# Binder design notes: Fido domain-containing protein from Actinomycetes

Target sequence: MGQALEGGAGPVVGVWRRAPLQALARLHMLAAADQVDDDRLGRPRSDADVGPRLELLADVVTHPTLASAPVVAAVAHGELLTLRPFGCADGVVARAVSRLVTIATGLDPHGLGVPEVIWMRQPAEYHDAARRFAGGTPDGVAGWLLLCCGAMLDGAREALSIAESLSPG
Starting binder, 70 residues: MNLFEKQIKKAGMSPWWQIIMFYLRGGNLSEEEIDEVYEALKEKIKDLPPEEQEYYEKELDEVYEELKKR

The target is a Fido domain-containing protein, and the sequence above may be only one domain of it. Many Fido proteins attach AMP to other proteins. Every structure and outcome on this page was computed; none was measured.

The binder sits on a mostly helical surface of the target. One part is formed by target P52, R53, E55, L56, D59 and V60, with the loop H63 to A67 beside it. Another is formed by target V71, V72, V75 and E79, and a third runs from F133 to V141. The surface is largely greasy, with charges at R53, E55, D59 and E79.

In the starting design, binder helix 1 lies near target R53, L56 and D59. Binder helix 2 supplies most of the other contacts: W16 and W17 near the F133 to V141 stretch, L24 against V60 and V75, and R25 in a salt bridge with D59. Each round below is compared with the reference, meaning the best design up to that point.

1. Round 1 combined A11F, Y56R and E66Q. The variant was predicted to bind more weakly, so the reference stayed. Binder A11, on helix 1, had rested against target R53, while Y56 and E66, on helix 4, made only marginal contacts. The model could not place the variant reliably, so its new contacts cannot be read. Phenylalanine is much larger than alanine and may not have fitted beside R53.

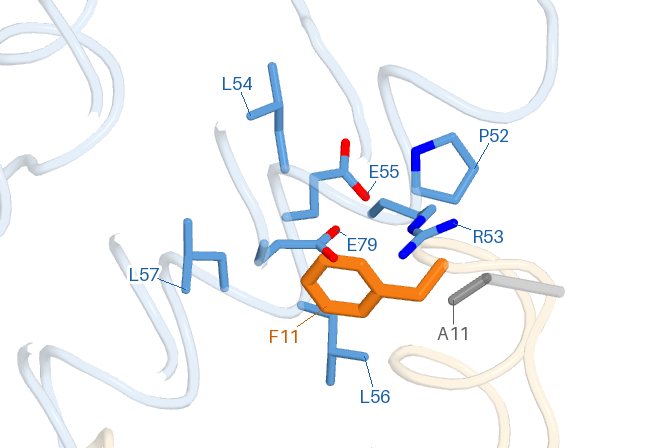
Close-up of A11F laid onto the earlier design's pose, with the old side chain gray, the new one orange, and target residues including R53 and L56 blue. Only one of the repeated predictions is pictured each time, with dashes for its possible hydrogen bonds; only those that persist from model to model count as bonds in the text.

2. Round 2 paired Q7E with Y23W. Weaker binding was predicted, and neither mutation was kept. Binder Q7, on helix 1, had touched target D59, and Y23, on helix 2, had covered L66 and A67. No trustworthy placement came out for the variant. One likely problem is that glutamate puts a negative charge near D59, which is also negative.

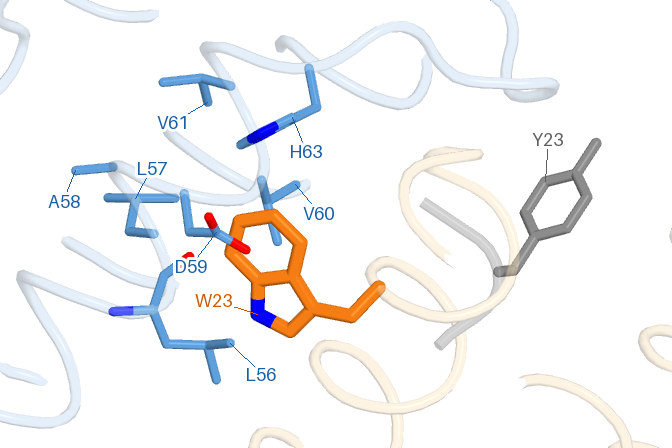
Close-up of Y23W laid onto the earlier design's pose, near target V60 and H63.

3. Round 3 brought together W17F, L24F and L67I. This version was also predicted to bind more weakly than the reference, which was unchanged. On binder helix 2, W17 had contacted target E79 and F133, and L24 had sat against V60 and V75 while its backbone hydrogen-bonded to T65. L67, near the binder's end, had little contact to lose. The pose was again unreliable. Phenylalanine's bulkier ring may suit the space around L24 poorly, but the three mutations cannot be separated.

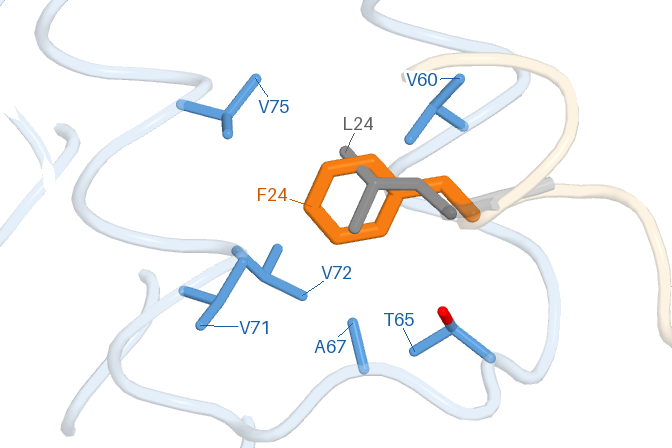
Close-up of L24F laid onto the earlier design's pose, with target V60, T65 and V75 among the residues drawn.

4. Round 4 tested K10F, A11Y and L24V. The prediction was weaker binding, and the reference stood. Binder K10 had lain along target P52, A11 against R53, and L24 against V60 and V75. With no dependable pose, the fate of those contacts is unknown. Tyrosine at 11 is far larger than alanine, and valine at 24 is smaller than leucine, so poor fit at either position is a possible cause.

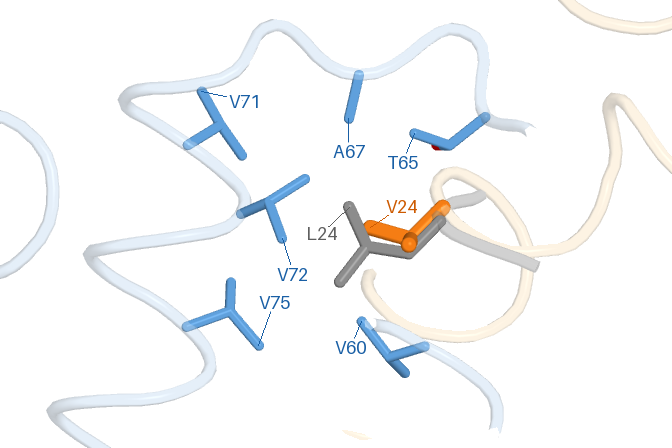
Close-up of L24V, with target V60, T65 and V75 among the residues drawn.

5. Round 5 made L24M and Y56R. The pair was predicted to bind more weakly and was dropped. Methionine is greasy and close to leucine in size, so it might have been expected to suit target V60 and V75. Binder Y56 had only slight contact with target G136 and P138. The model gave no firm placement, and the contacts do not explain the result.

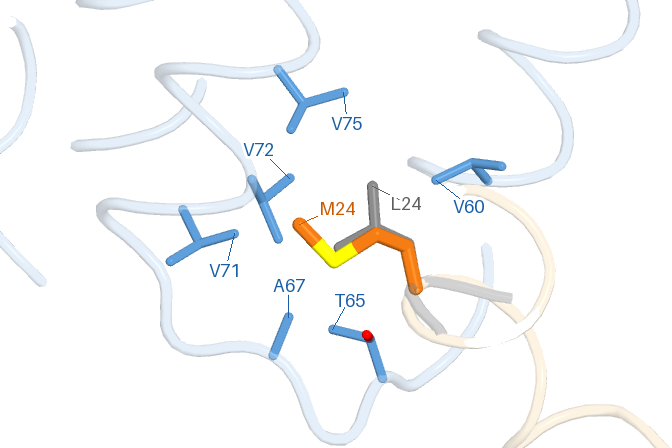
Close-up of L24M laid onto the earlier design's pose, near target V60, T65 and V75.

6. Round 6 joined M13L and W17H. This variant was predicted to bind much more tightly, and both mutations were carried forward. Binder L13, in the loop after helix 1, kept the methionine's contacts with target R53 and L56. At 17, the tryptophan had touched E79 and F133; the histidine side chain instead hydrogen-bonded to the backbone of F133 and also touched A134 and G136. That added polar contact may have helped, though the round does not separate the two mutations. Nearby, binder M21 moved from L56 to V60 and V75.

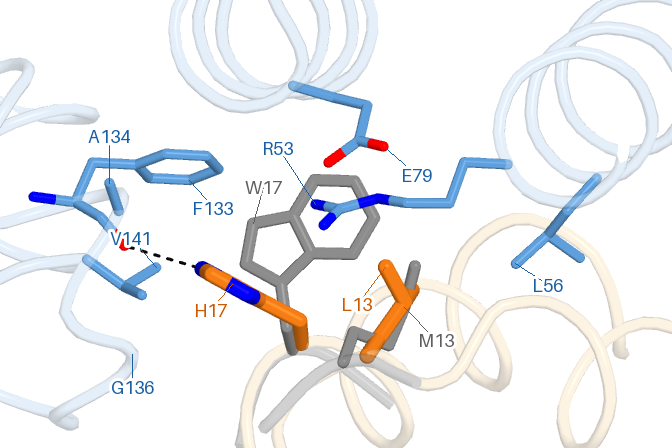
Close-up of W17H and M13L, with target R53, L56, F133 and G136 among the residues drawn.

7. Round 7 introduced Q7L, G12N and N28S. Tighter binding was predicted, and all three mutations joined the reference. Binder L7 kept the contact with target D59 and added E55 and L56. S28, in the loop after helix 2, gave up H63 but gained a side-chain hydrogen bond to the backbone of P64. N12, like G12, had no steady contact. Leucine's greasy side chain plausibly suits L56 better than glutamine did, but credit cannot be divided among the three.

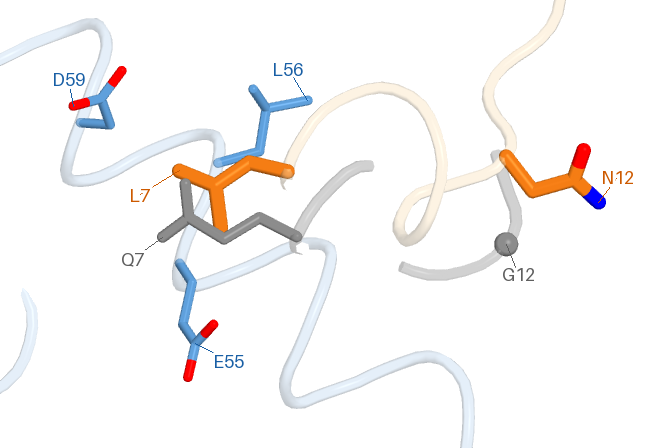
Close-up of Q7L and G12N, near target E55, L56 and D59.

8. Round 8 combined L24R, E59D and E62D. The result was predicted to bind much more weakly, leaving the reference in place. Binder L24 had been surrounded by target V60, A67 and V75, whereas E59 and E62, on helix 4, had no steady target contact. The variant's pose was not reliable. Arginine's positive charge is probably unwelcome among those greasy residues.

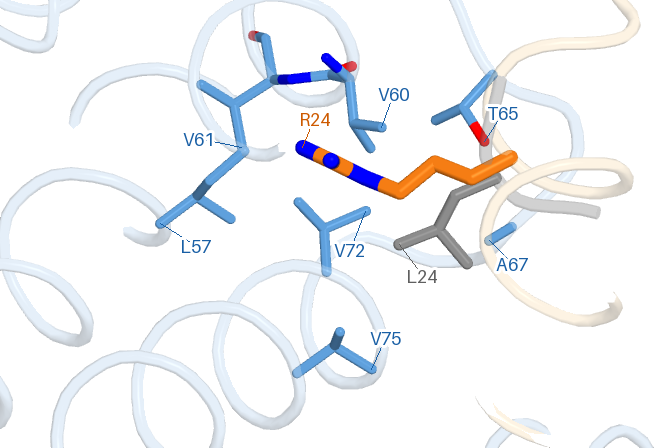
Close-up of L24R laid onto the earlier design's pose, near target V60, A67 and V75.

9. Round 9 put Y23F, L24A and R25I together. Binding was predicted to be much weaker, and none was retained. F23 kept the tyrosine's contacts with target L66 and A67. A24 kept V60 and the backbone hydrogen bond to T65 but lost A67 and V75. I25 still touched D59 and V60 but lost the arginine's salt bridge with D59 and its hydrogen bond to H63. Losing that charge pairing, along with leucine's bulk, may account for much of the drop.

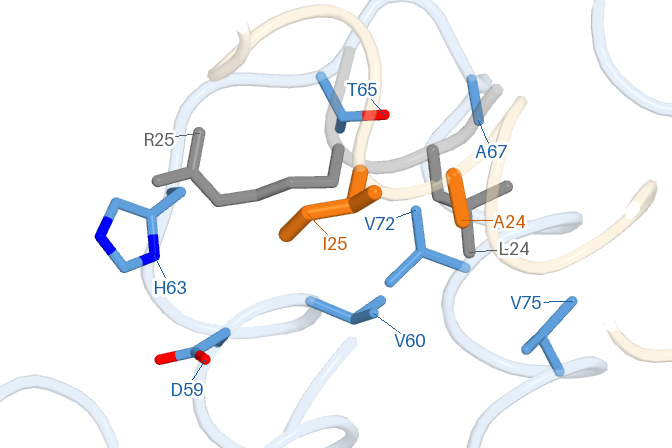
Close-up of L24A and R25I, near target D59, H63, A67 and V75.

10. Round 10 applied F4E, S28E and E59T. It was predicted to bind much more weakly, so the reference held. Binder F4 had touched target L56; E4 had no steady contact. E28 still met P64 but without the serine's hydrogen bond, and position 59 remained out of contact. Binder K6 formed a new salt bridge with D59, evidently not enough to compensate. A charged glutamate is a poor substitute for phenylalanine beside L56, which is one plausible reason.

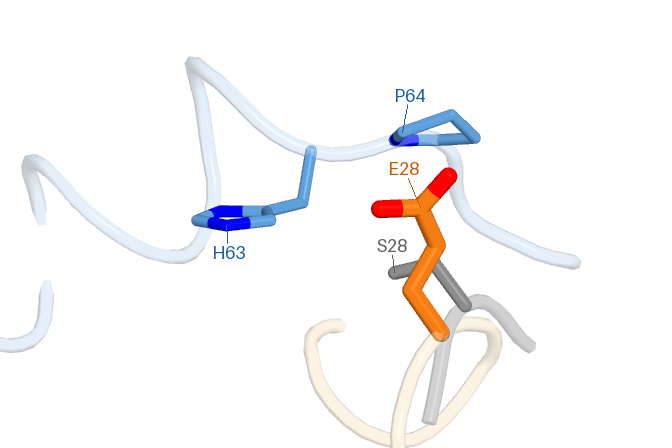
Close-up of S28E, near target H63 and P64.

11. Round 11 carried W16K, Y23F and E59F. Much weaker binding was predicted, and the reference did not change. Binder W16, on helix 2, had spread over target T137, P138 and V141; K16 reached only V141. F23 again matched the tyrosine's contacts, and F59 made no steady ones. Losing tryptophan's broad greasy surface is the likeliest reason visible here.

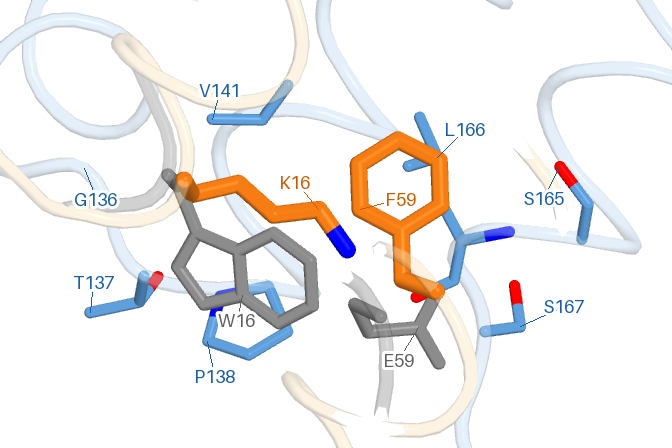
Close-up of W16K and E59F, with target T137, P138 and V141 among the residues drawn.

12. Round 12 was A11K with S28V. The pair was predicted to bind much more weakly and went no further. Binder A11 had been touching target R53 and L56, and the S28 side chain had been hydrogen-bonded to the backbone of P64. The new pose could not be trusted. Valine cannot make a side-chain hydrogen bond, and lysine is both larger than alanine and positively charged, like R53; either change could have hurt.

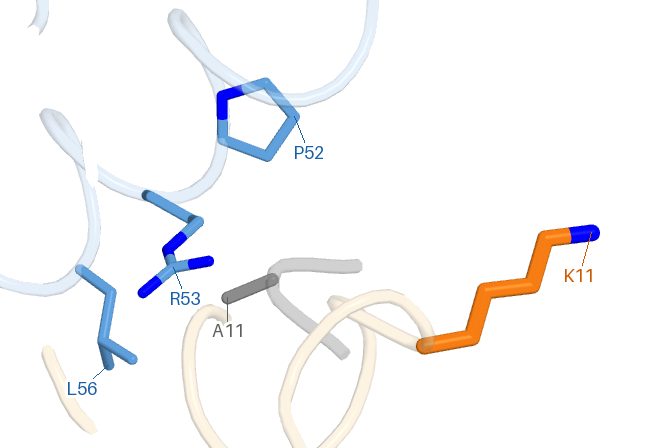
Close-up of A11K laid onto the earlier design's pose, near target P52, R53 and L56.

13. Round 13 brought in F4N, W16R and E59R. The model predicted much weaker binding, and the reference remained. N4 lost the phenylalanine's contact with target L56. R16 touched G136 but no longer T137, P138 or V141, and R59 gained nothing steady. Both contact losses replaced an aromatic side chain with a polar one, a likely cost on this greasy surface.

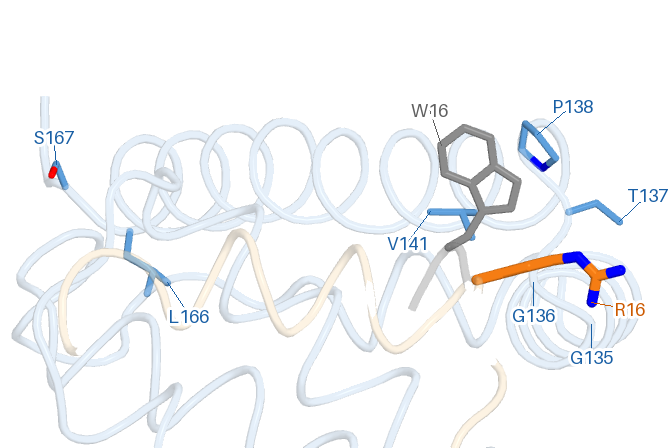
Close-up of W16R, with target G136, P138 and V141 among the residues drawn.

14. Round 14 tried F4N, A11E and Y23F. Predicted binding was much weaker, and the reference was kept. N4 and E11 both lost steady contact with the target, while F23 still met L66 and A67. Binder L7 also lost L56 and D59, despite a new salt bridge between binder K6 and target D59. Swapping greasy side chains for polar ones on helix 1 probably loosened its hold around L56.

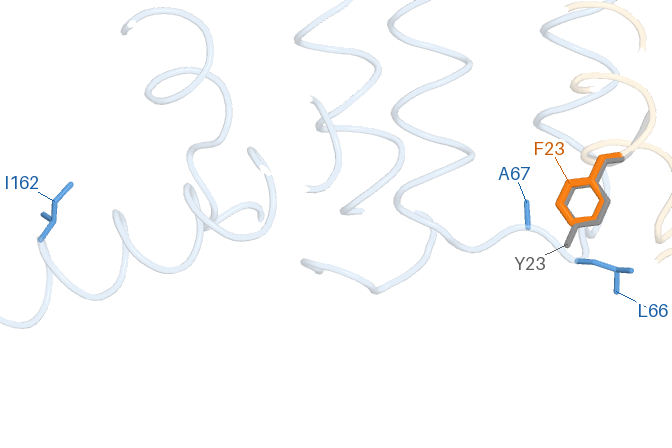
Close-up of Y23F, near target L66, A67 and I162.

15. Round 15 united F4K, A11D and I19L. The variant was predicted to bind more weakly, and the reference stayed put. K4 and D11 had no steady target contact, and position 19 had none before or after. Binder L7, I8 and L13 each lost a contact on helix 1's side of the interface, while K6 gained a salt bridge with D59. As before, charged side chains seem to be poor replacements near L56.

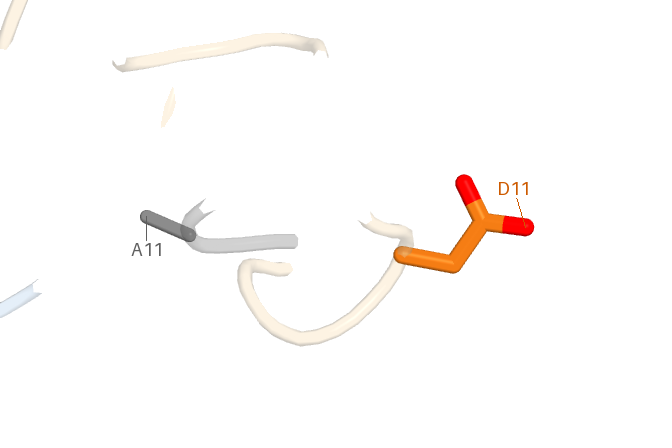
Close-up of A11D, with the old binder laid onto the new pose and no target residue close enough to be drawn.

16. Round 16 paired A11Y with L67Y. It was predicted to bind much more weakly, and the reference was unchanged. Binder A11 had rested against target R53 and L56, while L67 had only a marginal contact with L66. No reliable pose was obtained. The small space beside A11 may simply not admit tyrosine's ring.

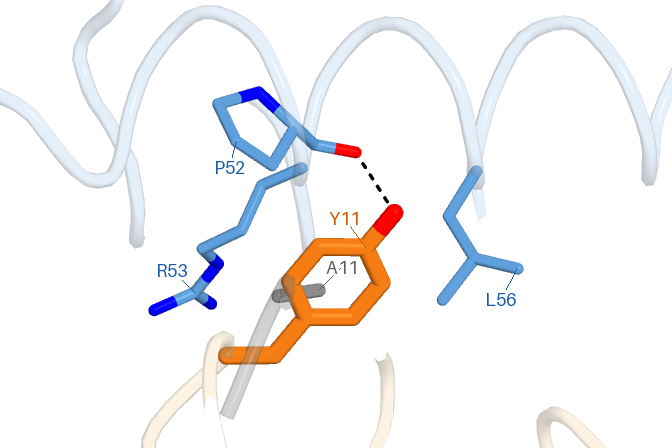
Close-up of A11Y, near target P52, R53 and L56.

The best design overall was therefore the one from round 7, carrying Q7L, G12N, M13L, W17H and N28S. It is predicted to bind much more tightly than the starting design.

Final sequence: MNLFEKLIKKANLSPWHQIIMFYLRGGSLSEEEIDEVYEALKEKIKDLPPEEQEYYEKELDEVYEELKKR

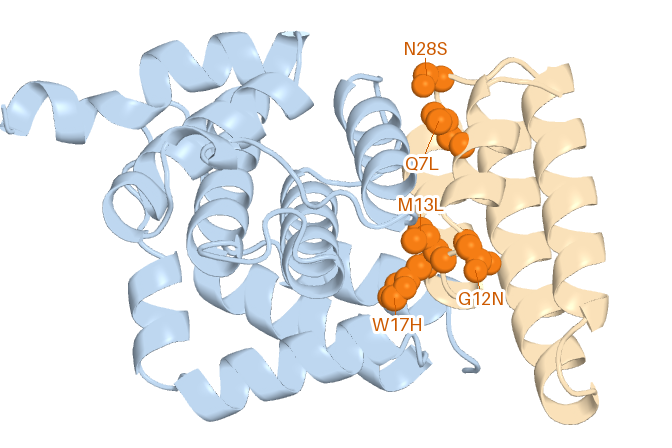
The whole final complex, with the target pale blue, the binder pale orange, and the side chains that differ from the start shown as orange spheres.

**What this target wants from a binder**

The predictions favor a greasy helix 1 around target L56: phenylalanine at 4, leucine at 7 and 13, and a small alanine at 11. Every larger or charged side chain tried at 11 came out weaker, as did every polar or charged one at 4, though always alongside other mutations. On helix 2, they favor tryptophan at 16 against T137, P138 and V141, and leucine at 24 among V60, A67 and V75. Larger, smaller and charged replacements at 24 all fared worse, and so did methionine, for reasons that remain unclear.

Polar groups appear useful where they have a definite partner: arginine at 25 with D59 and H63, histidine at 17 with the backbone of F133, and serine at 28 with the backbone of P64. The case for each is provisional, since none was tested alone. Tyrosine at 23 is also worth keeping, although phenylalanine preserved its contacts and was never isolated. The main things to avoid are charge or polarity at 4, 16 and 24, bulk at 11, and a negative charge at 7 near D59.